Scientist: The target is DUF937 domain-containing protein.

Target sequence: MFEKLFMLVKNNAGTAVIDNPAIPVKYHEAVINEASSSIIEVLKNQLETGKVKDLIKFFQFSGIYNNSLVTSIINKFANKLNNFYGIEPASAMLAANSLITPVMEELVKESKDAKNTDFGLSNFISKLSGNRTDMSGLVNQMMVA

Starting minibinder: DEDIEEAAARMFRQVKEAPSKKAARNLIENFWIMYLGGYEDEFNDEIEAEVLEFVERAEERALRRQ

Folding the sequences together gives this model.
């Protein structure tokens, strides 16, 4: 579902995570997962609170600098680094800024690609909203597999 | 499909290395949100247990293929 976002984050994680001495090596992949999840959580919340227009404007107008959406993702990811992995707040914030900003820039760039990738705006919004299904049905499908 | 099976196995490996039960629960919630269409406000102990079982079985299958 969002595996390609995980890979996009991983591809941008070199300086922010892999080469970052503040992040223990054994947690690198988990930290990449936390960044990916923080992006999805904030984007899903935009849909749940009726802010689809703001989400569309973000992708269409490339307003990532000083954007409250990007700041929310950075803060959420930094809080996960501190709360779950014990990373010092200043180091967590530095890592979050270093990773989330270029990932969101790349995501916006990919959403504008004329070849209509998985990150095309309508496809991406559909993935964010299209799995708002009954939880029992999803769990049952998972158990059969 | 294959993406979810691989992601599930990867998630369980992360859960095993988690620094605390709190971190482990958060990783399980991440899988539910990213791969199973879940939302943060719906996550609970029952879902945590079911997702954990699923990702654990996926990792067991991955090990048997090695």
């Amino acid at each position: 579902m969002f595996e390609k976002l995980f890979m996009l984050v991983k591809n941008n994680a070199g300086t922010a995570v892999i080469d970052n001495p503040a992040i223990p090596v054994k947690y690198h992949e988990a930290v990449i997962n936390e960044a990916s999840s923080s992006i999805i959580e904030v984007l899903k919340n935009q849909l749940e609170t009726g802010k689809v227009k703001d989400l569309i404007k973000f992708f269409q107008f490339s307003g990532i600098y000083n954007n409250s959406l990007v700041t929310s993702i950075i803060n959420k990811f930094a809080n996960k680094l501190n709360n779950f992995y014990g990373i010092e707040p200043a180091s967590a914030m530095l890592a979050a800024n270093s990773l989330i900003t270029p990932v969101m820039e790349e995501l916006v760039k990919e959403s504008k690609d004329a070849k209509n990738t998985d990150f095309g705006l309508s496809n991406f919004i559909s993935k964010l909203s299209g799995n708002r299904t009954d939880m029992s049905g999803l769990v049952n499908q998972m158990m059969v597999a | 499909d294959e993406d979810i099976e691989e992601a599930a196995a990867r998630m369980f490996r992360q859960v095993k290395e988690a620094p605390s039960k709190k971190a482990a629960r958060n990783l399980i919630e991440n899988f539910w949100i990213m791969y199973l269409g879940g939302y943060e406000d719906e996550f609970n102990d029952e879902i945590e247990a079911e997702v954990l079982e699923f990702v654990e079985r996926a990792e067991e299958r991955a090990l048997r293929r090695q």

All structures and effects on binding here are computed, not measured.

What does A to Y at position 23, in the binder's second helix, do?

Colleague: Computed binding goes down sharply. Alanine rests against target F84, whereas tyrosine meets target Y27 and Y85. The binder shifts, and its R10 loses a salt bridge to target E3. The ring probably needs too much room. The starting design remains our template, the best design so far.

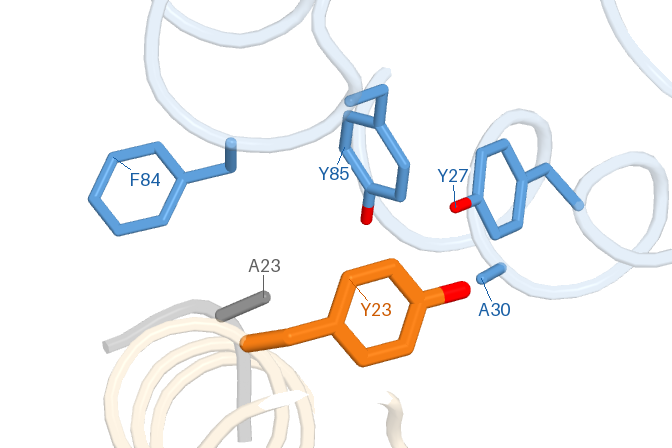
A to Y at position 23, with the old side chain gray, the new one orange, and target Y27, F84 and Y85 blue. These views use one predicted model apiece and draw its polar contacts as dashes; the discussion ignores those that don't recur across predictions.

Scientist: And N to S at position 30, in the same helix?

Colleague: It is predicted to be tolerated, with no gain, so it isn't kept. Asparagine hydrogen-bonds to target N33, E34, S37 and K80. Serine retains the bonds to E34 and S37, and new packing by binder L27 and Y35 may compensate for the rest.

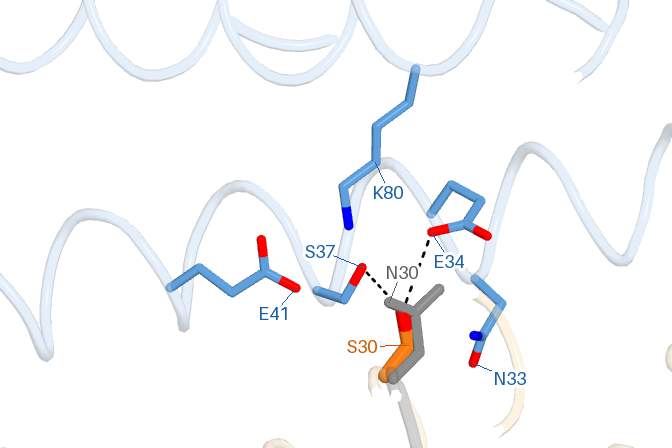
N to S at position 30, near target N33, E34, S37 and K80.

Scientist: What about N to Q at position 26, M to L at 34 and Y to F at 39?

Colleague: Together they are predicted to impair binding. Leucine adds packing against target F6 and I40, but glutamine loses the hydrogen bond to target E34, and phenylalanine, lacking a hydroxyl, loses the one to target L128's backbone. Those losses may outweigh the packing, though no swap is isolated.

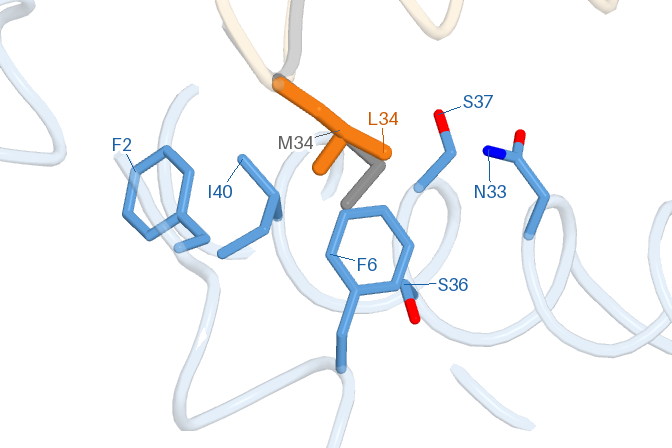
M to L at position 34, among target F6, S36, S37 and I40.

Scientist: In the third helix, I to S at position 47, E to P at 50 and F to R at 54?

Colleague: The predicted effect is strongly negative, and no reliable complex emerges. Binder I47 and F54 originally lie against target M135 and M142. Polar replacements could spoil that packing, and proline could break the helix.

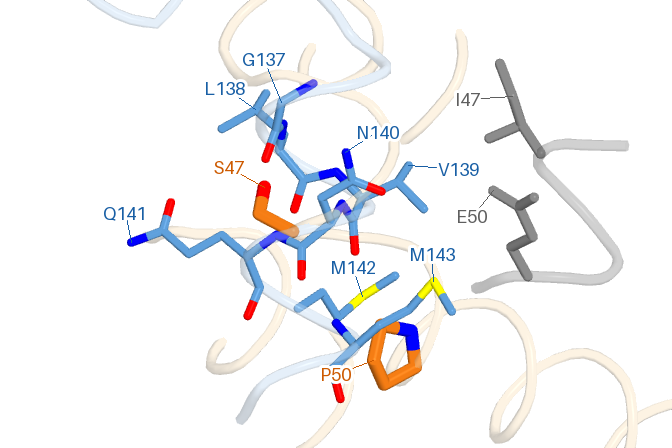
I to S at position 47 and E to P at 50, overlaid on the template's pose near target V139 and M142.

Scientist: How about P to Y at position 19 with M to W at 34?

Colleague: That pair is predicted to be very damaging, leaving the binder's placement uncertain. In the template, the loop proline touches target Y27 and Y85, and the methionine meets target S36 and S37. Either aromatic replacement might be too bulky.

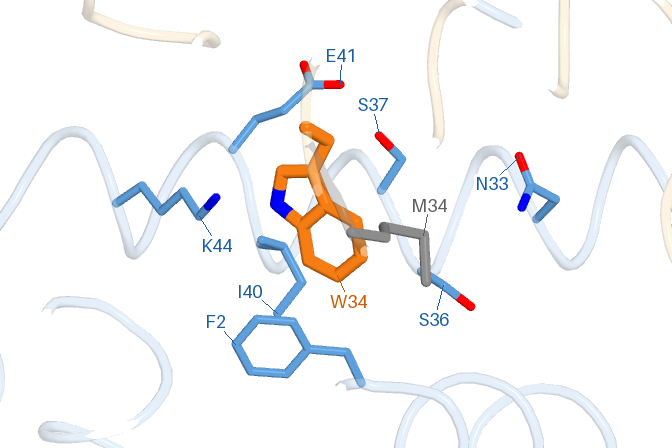
M to W at position 34, superimposed on the template's pose beside target S36 and S37.

Scientist: M to Y at position 11, N to K at 26 and I to F at 47?

Colleague: Computed binding goes far down, with no dependable pose. Binder M11 originally grazes target N33, I47 meets target M135, and N26 bonds to target E34. With a larger residue in each helix, crowding is plausible, but the cause is unresolved.

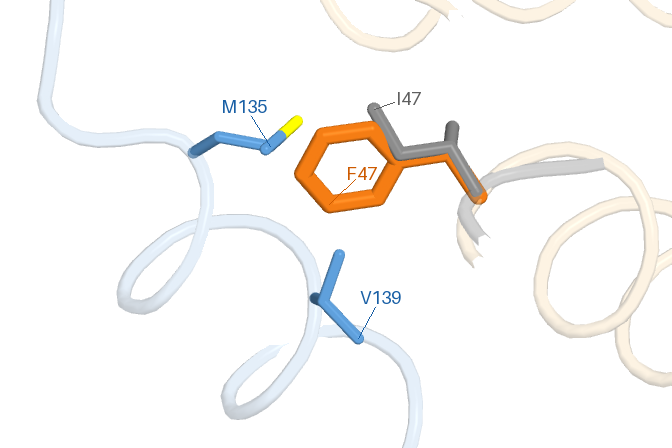
I to F at position 47, placed in the template's pose by target M135 and V139.

Scientist: What happens with R to M at position 10 and L to V at 36?

Colleague: The predicted effect is negative. Methionine, in the first helix, preserves packing on target F6 and E29 but cannot form arginine's salt bridge to target E3. Binder Y35 also loses its hydrogen bond there, and the loop valine gives up a faint contact with target L138. Either swap could be responsible.

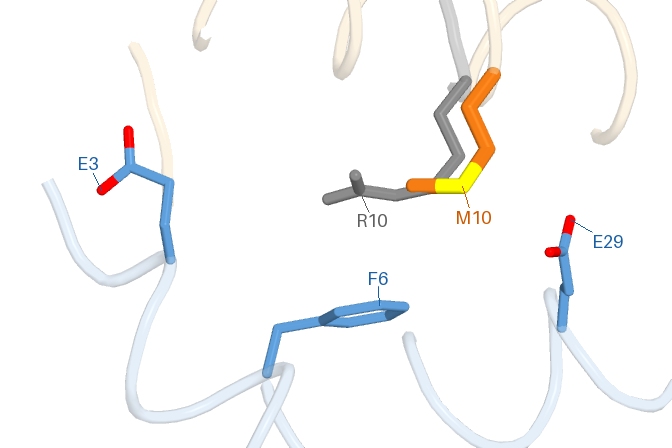
R to M at position 10, facing target E3, F6 and E29.

Scientist: And I to V at position 33, in the second helix?

Colleague: This is predicted to improve binding, and the variant becomes the template. Packing moves from target E41 and K44 to I40 and K44, while the backbone hydrogen bond to K44 survives. Binder Y39 gains a bond to target S129's backbone, although third-helix contacts with target M135 and M142 disappear. The smaller side chain may let the binder settle differently.

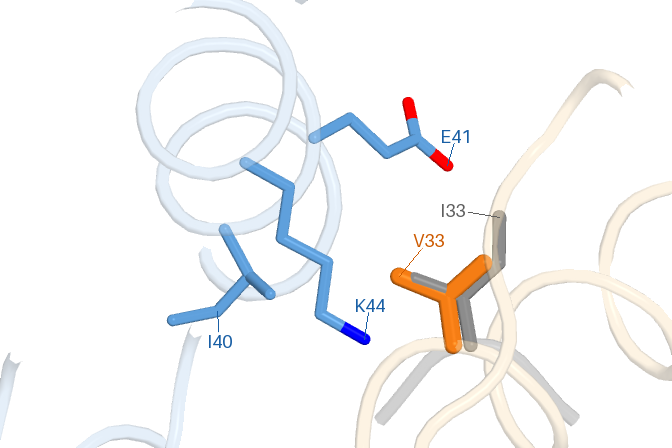
I to V at position 33, beside target I40, E41 and K44.

Scientist: In the following loop, Y to D at position 39?

Colleague: It is predicted to impair binding severely. Tyrosine nestles among target K44, E48, S129 and R132 and bonds to the backbones of target L128 and S129. Aspartate loses all that and puts a negative charge near E48, which probably repels it.

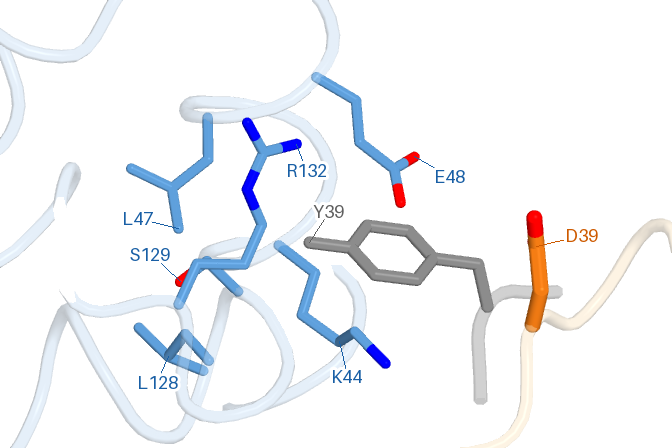
Y to D at position 39, among target K44, E48, L128, S129 and R132.

Scientist: What about Y to H at position 39?

Colleague: Computed binding goes down, though less than with aspartate. Histidine touches target E48 and R132 and hydrogen-bonds to E48, but loses the backbone bonds. A ring seems to recover part of tyrosine's role without matching its reach.

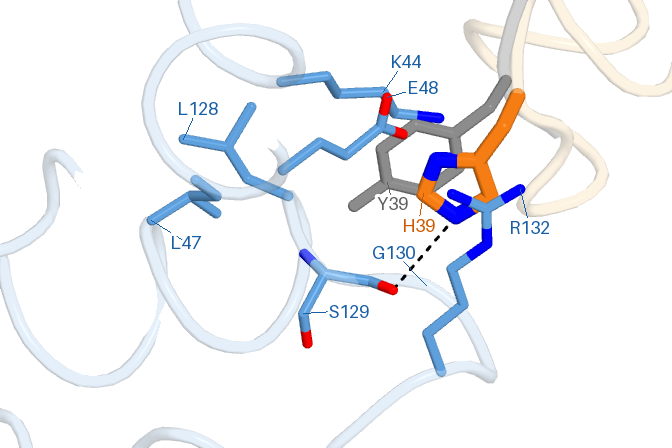
Y to H at position 39, near target E48, L128, S129 and R132.

Scientist: In the second helix, K to E at position 22 with L to I at 27?

Colleague: The variant is predicted to be highly damaging. Glutamate still leans on target F84, while isoleucine keeps only target Y85 among leucine's glancing contacts. Binder N30 loses its bond to target N33, and binder E29 approaches the similarly charged target E41. These modest changes don't fully explain the drop.

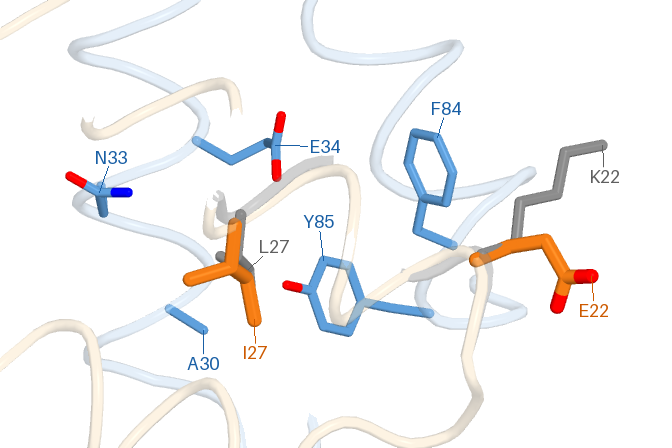
K to E at position 22 and L to I at 27, near target A30, F84 and Y85.

Scientist: R to E at position 10, K to I at 22 and E to K at 42?

Colleague: Computed binding goes down steeply, and the complex cannot be modelled reliably. The template's R10 and E42 form salt bridges with target E3 and R132, and its K22 touches target F84. The charge reversals could create repulsion, but the swaps can't be separated.

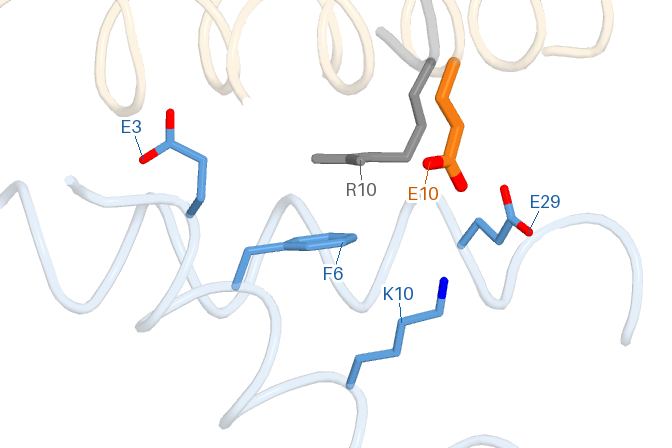
R to E at position 10, beside target E3, F6 and E29.

Scientist: How do Q to M at position 14 and E to M at 29 fare?

Colleague: The predicted effect is positive, so both enter the template. In the first helix, M14 keeps glutamine's contacts with target E29 and A30 and adds target N33. Binder position 29, previously without a steady partner, now lies against target E41. Extra packing and less negative charge beside an acidic surface may both help.

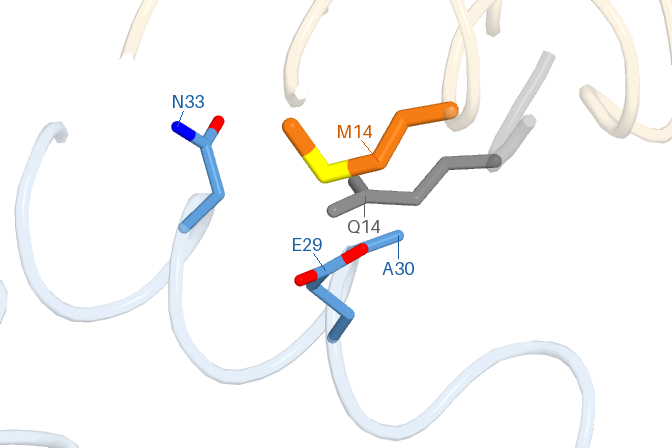
Q to M at position 14, alongside target E29, A30 and N33.

Scientist: And E to I at position 42, in the loop?

Colleague: That is predicted to impair binding greatly. Glutamate's salt bridge to target R132 disappears, and isoleucine finds no lasting partner. Binder N26, M29 and N30 also lose contacts, suggesting that the charge pair steadies the wider interface.

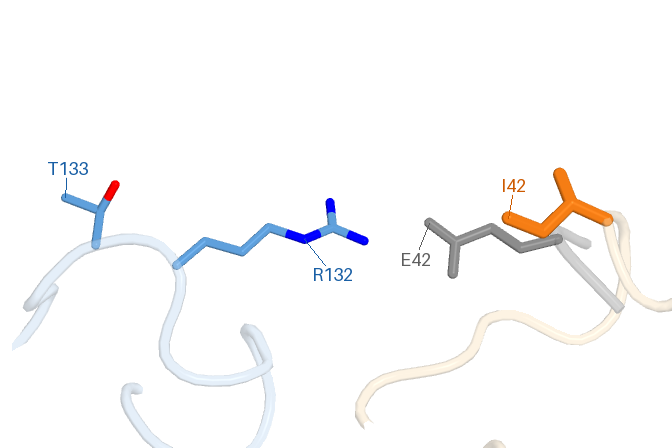
E to I at position 42, near target R132 and T133.

Scientist: What about R to E at position 10 with V to I at 33?

Colleague: Computed binding is essentially unchanged, and the template stays. Glutamate loses the bridge to target E3 and sits near acidic target E29, while isoleucine keeps valine's contacts. Binder M34 gains packing on target F6 and I40, perhaps compensating. So the bridge from binder R10 appears dispensable in this setting.

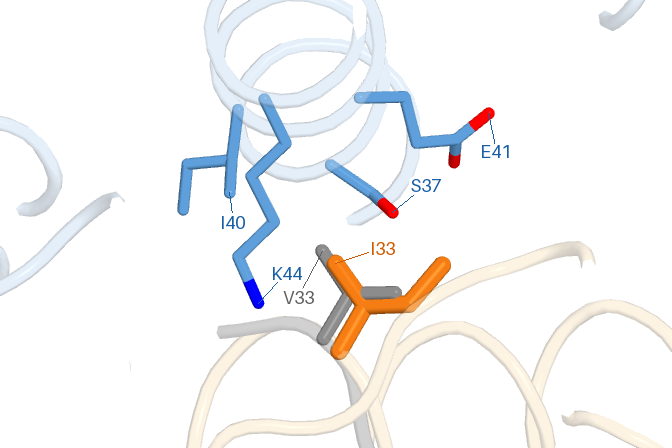
V to I at position 33, facing target I40, E41 and K44.

Scientist: P to F at position 19, alone?

Colleague: The predicted effect is strongly negative, with no trustworthy pose. Proline's compact ring fits against target Y27 and Y85 and may also shape the binder's loop. Phenylalanine, like tyrosine earlier, is bulkier and lacks that backbone constraint.

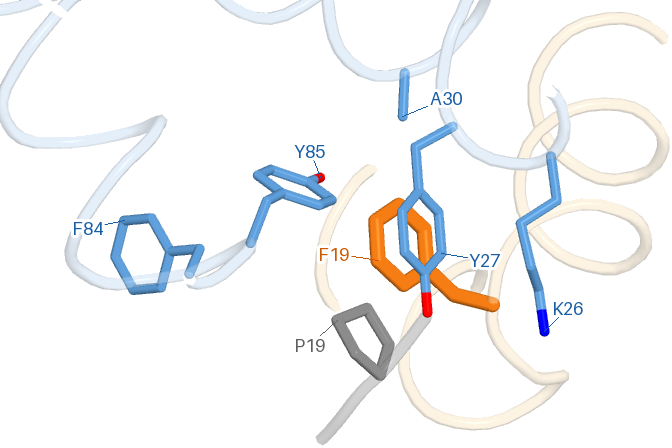
P to F at position 19, overlaid on the template's pose by target Y27 and Y85.

Scientist: D to S at position 1, F to Y at 12 and E to N at 17?

Colleague: Computed binding goes up, and all three join the template. Binder E17 only brushes target Y27, whereas N17, in the first helix, hydrogen-bonds to target K26's backbone. Binder S1 and Y12 have no steady target contacts. The new bond is a plausible contributor, but no variant isolates it.

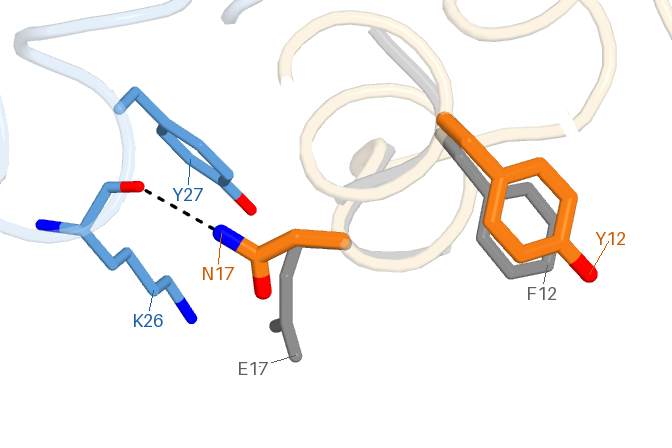
E to N at position 17 and F to Y at 12, with target K26 and Y27.

Scientist: And N to D at position 30 with M to Q at 34?

Colleague: They are predicted to be severely damaging, and no convincing complex forms. Aspartate would bring negative charge to where asparagine bonds with target E34. Glutamine would make the side chain against target S36 and S37 more polar. Either could matter.

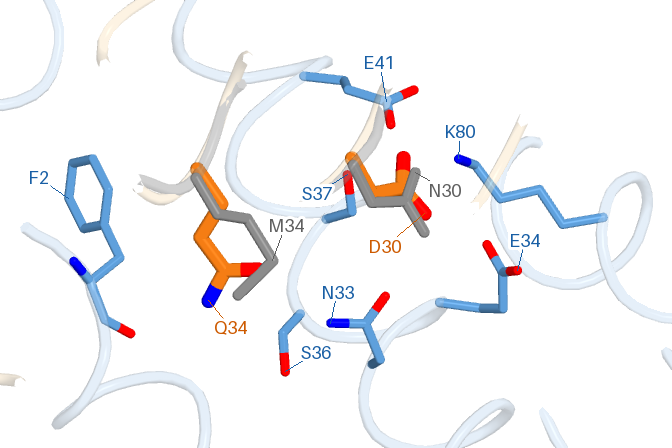
N to D at position 30 and M to Q at 34, set in the template's pose near target E34, S36 and S37.

Scientist: Which design is best overall?

Colleague: The one carrying S1, Y12, M14, N17, M29 and V33, which is predicted to bind far better than the start.

Its sequence is: SEDIEEAAARMYRMVKNAPSKKAARNLIMNFWVMYLGGYEDEFNDEIEAEVLEFVERAEERALRRQ

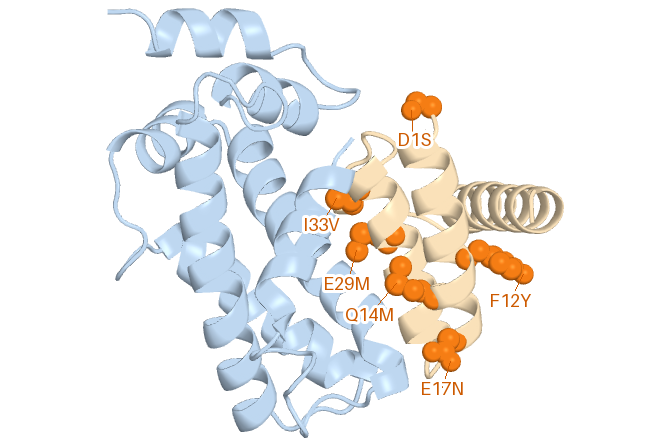
The final complex, with the target pale blue, the binder pale orange and side chains differing from the start as orange spheres.

Scientist: What does this target want from a binder?

Colleague: The predictions favor a second helix with neutral hydrogen-bonding residues at binder positions 26 and 30, facing target E34 and K80. Asparagine serves at both, and serine is tolerated at 30. Around them, they favor moderate nonpolar side chains, namely binder V33, the retained M34, and M14 and M29 as a pair.

On one side, compact binder P19 and A23 suit the target's aromatic Y27, F84 and Y85, with binder N17 reaching the nearby target backbone. On the other, the binder's loop does best with tyrosine at 39, for packing and backbone bonds, and glutamate at 42, opposite target R132.

The predictions argue against large rings at binder positions 19 and 23, shorter or acidic residues at 39, and losing the charge at 42. Less certainly, since the evidence comes from combined swaps, they disfavor aspartate at 30 and proline within the third helix.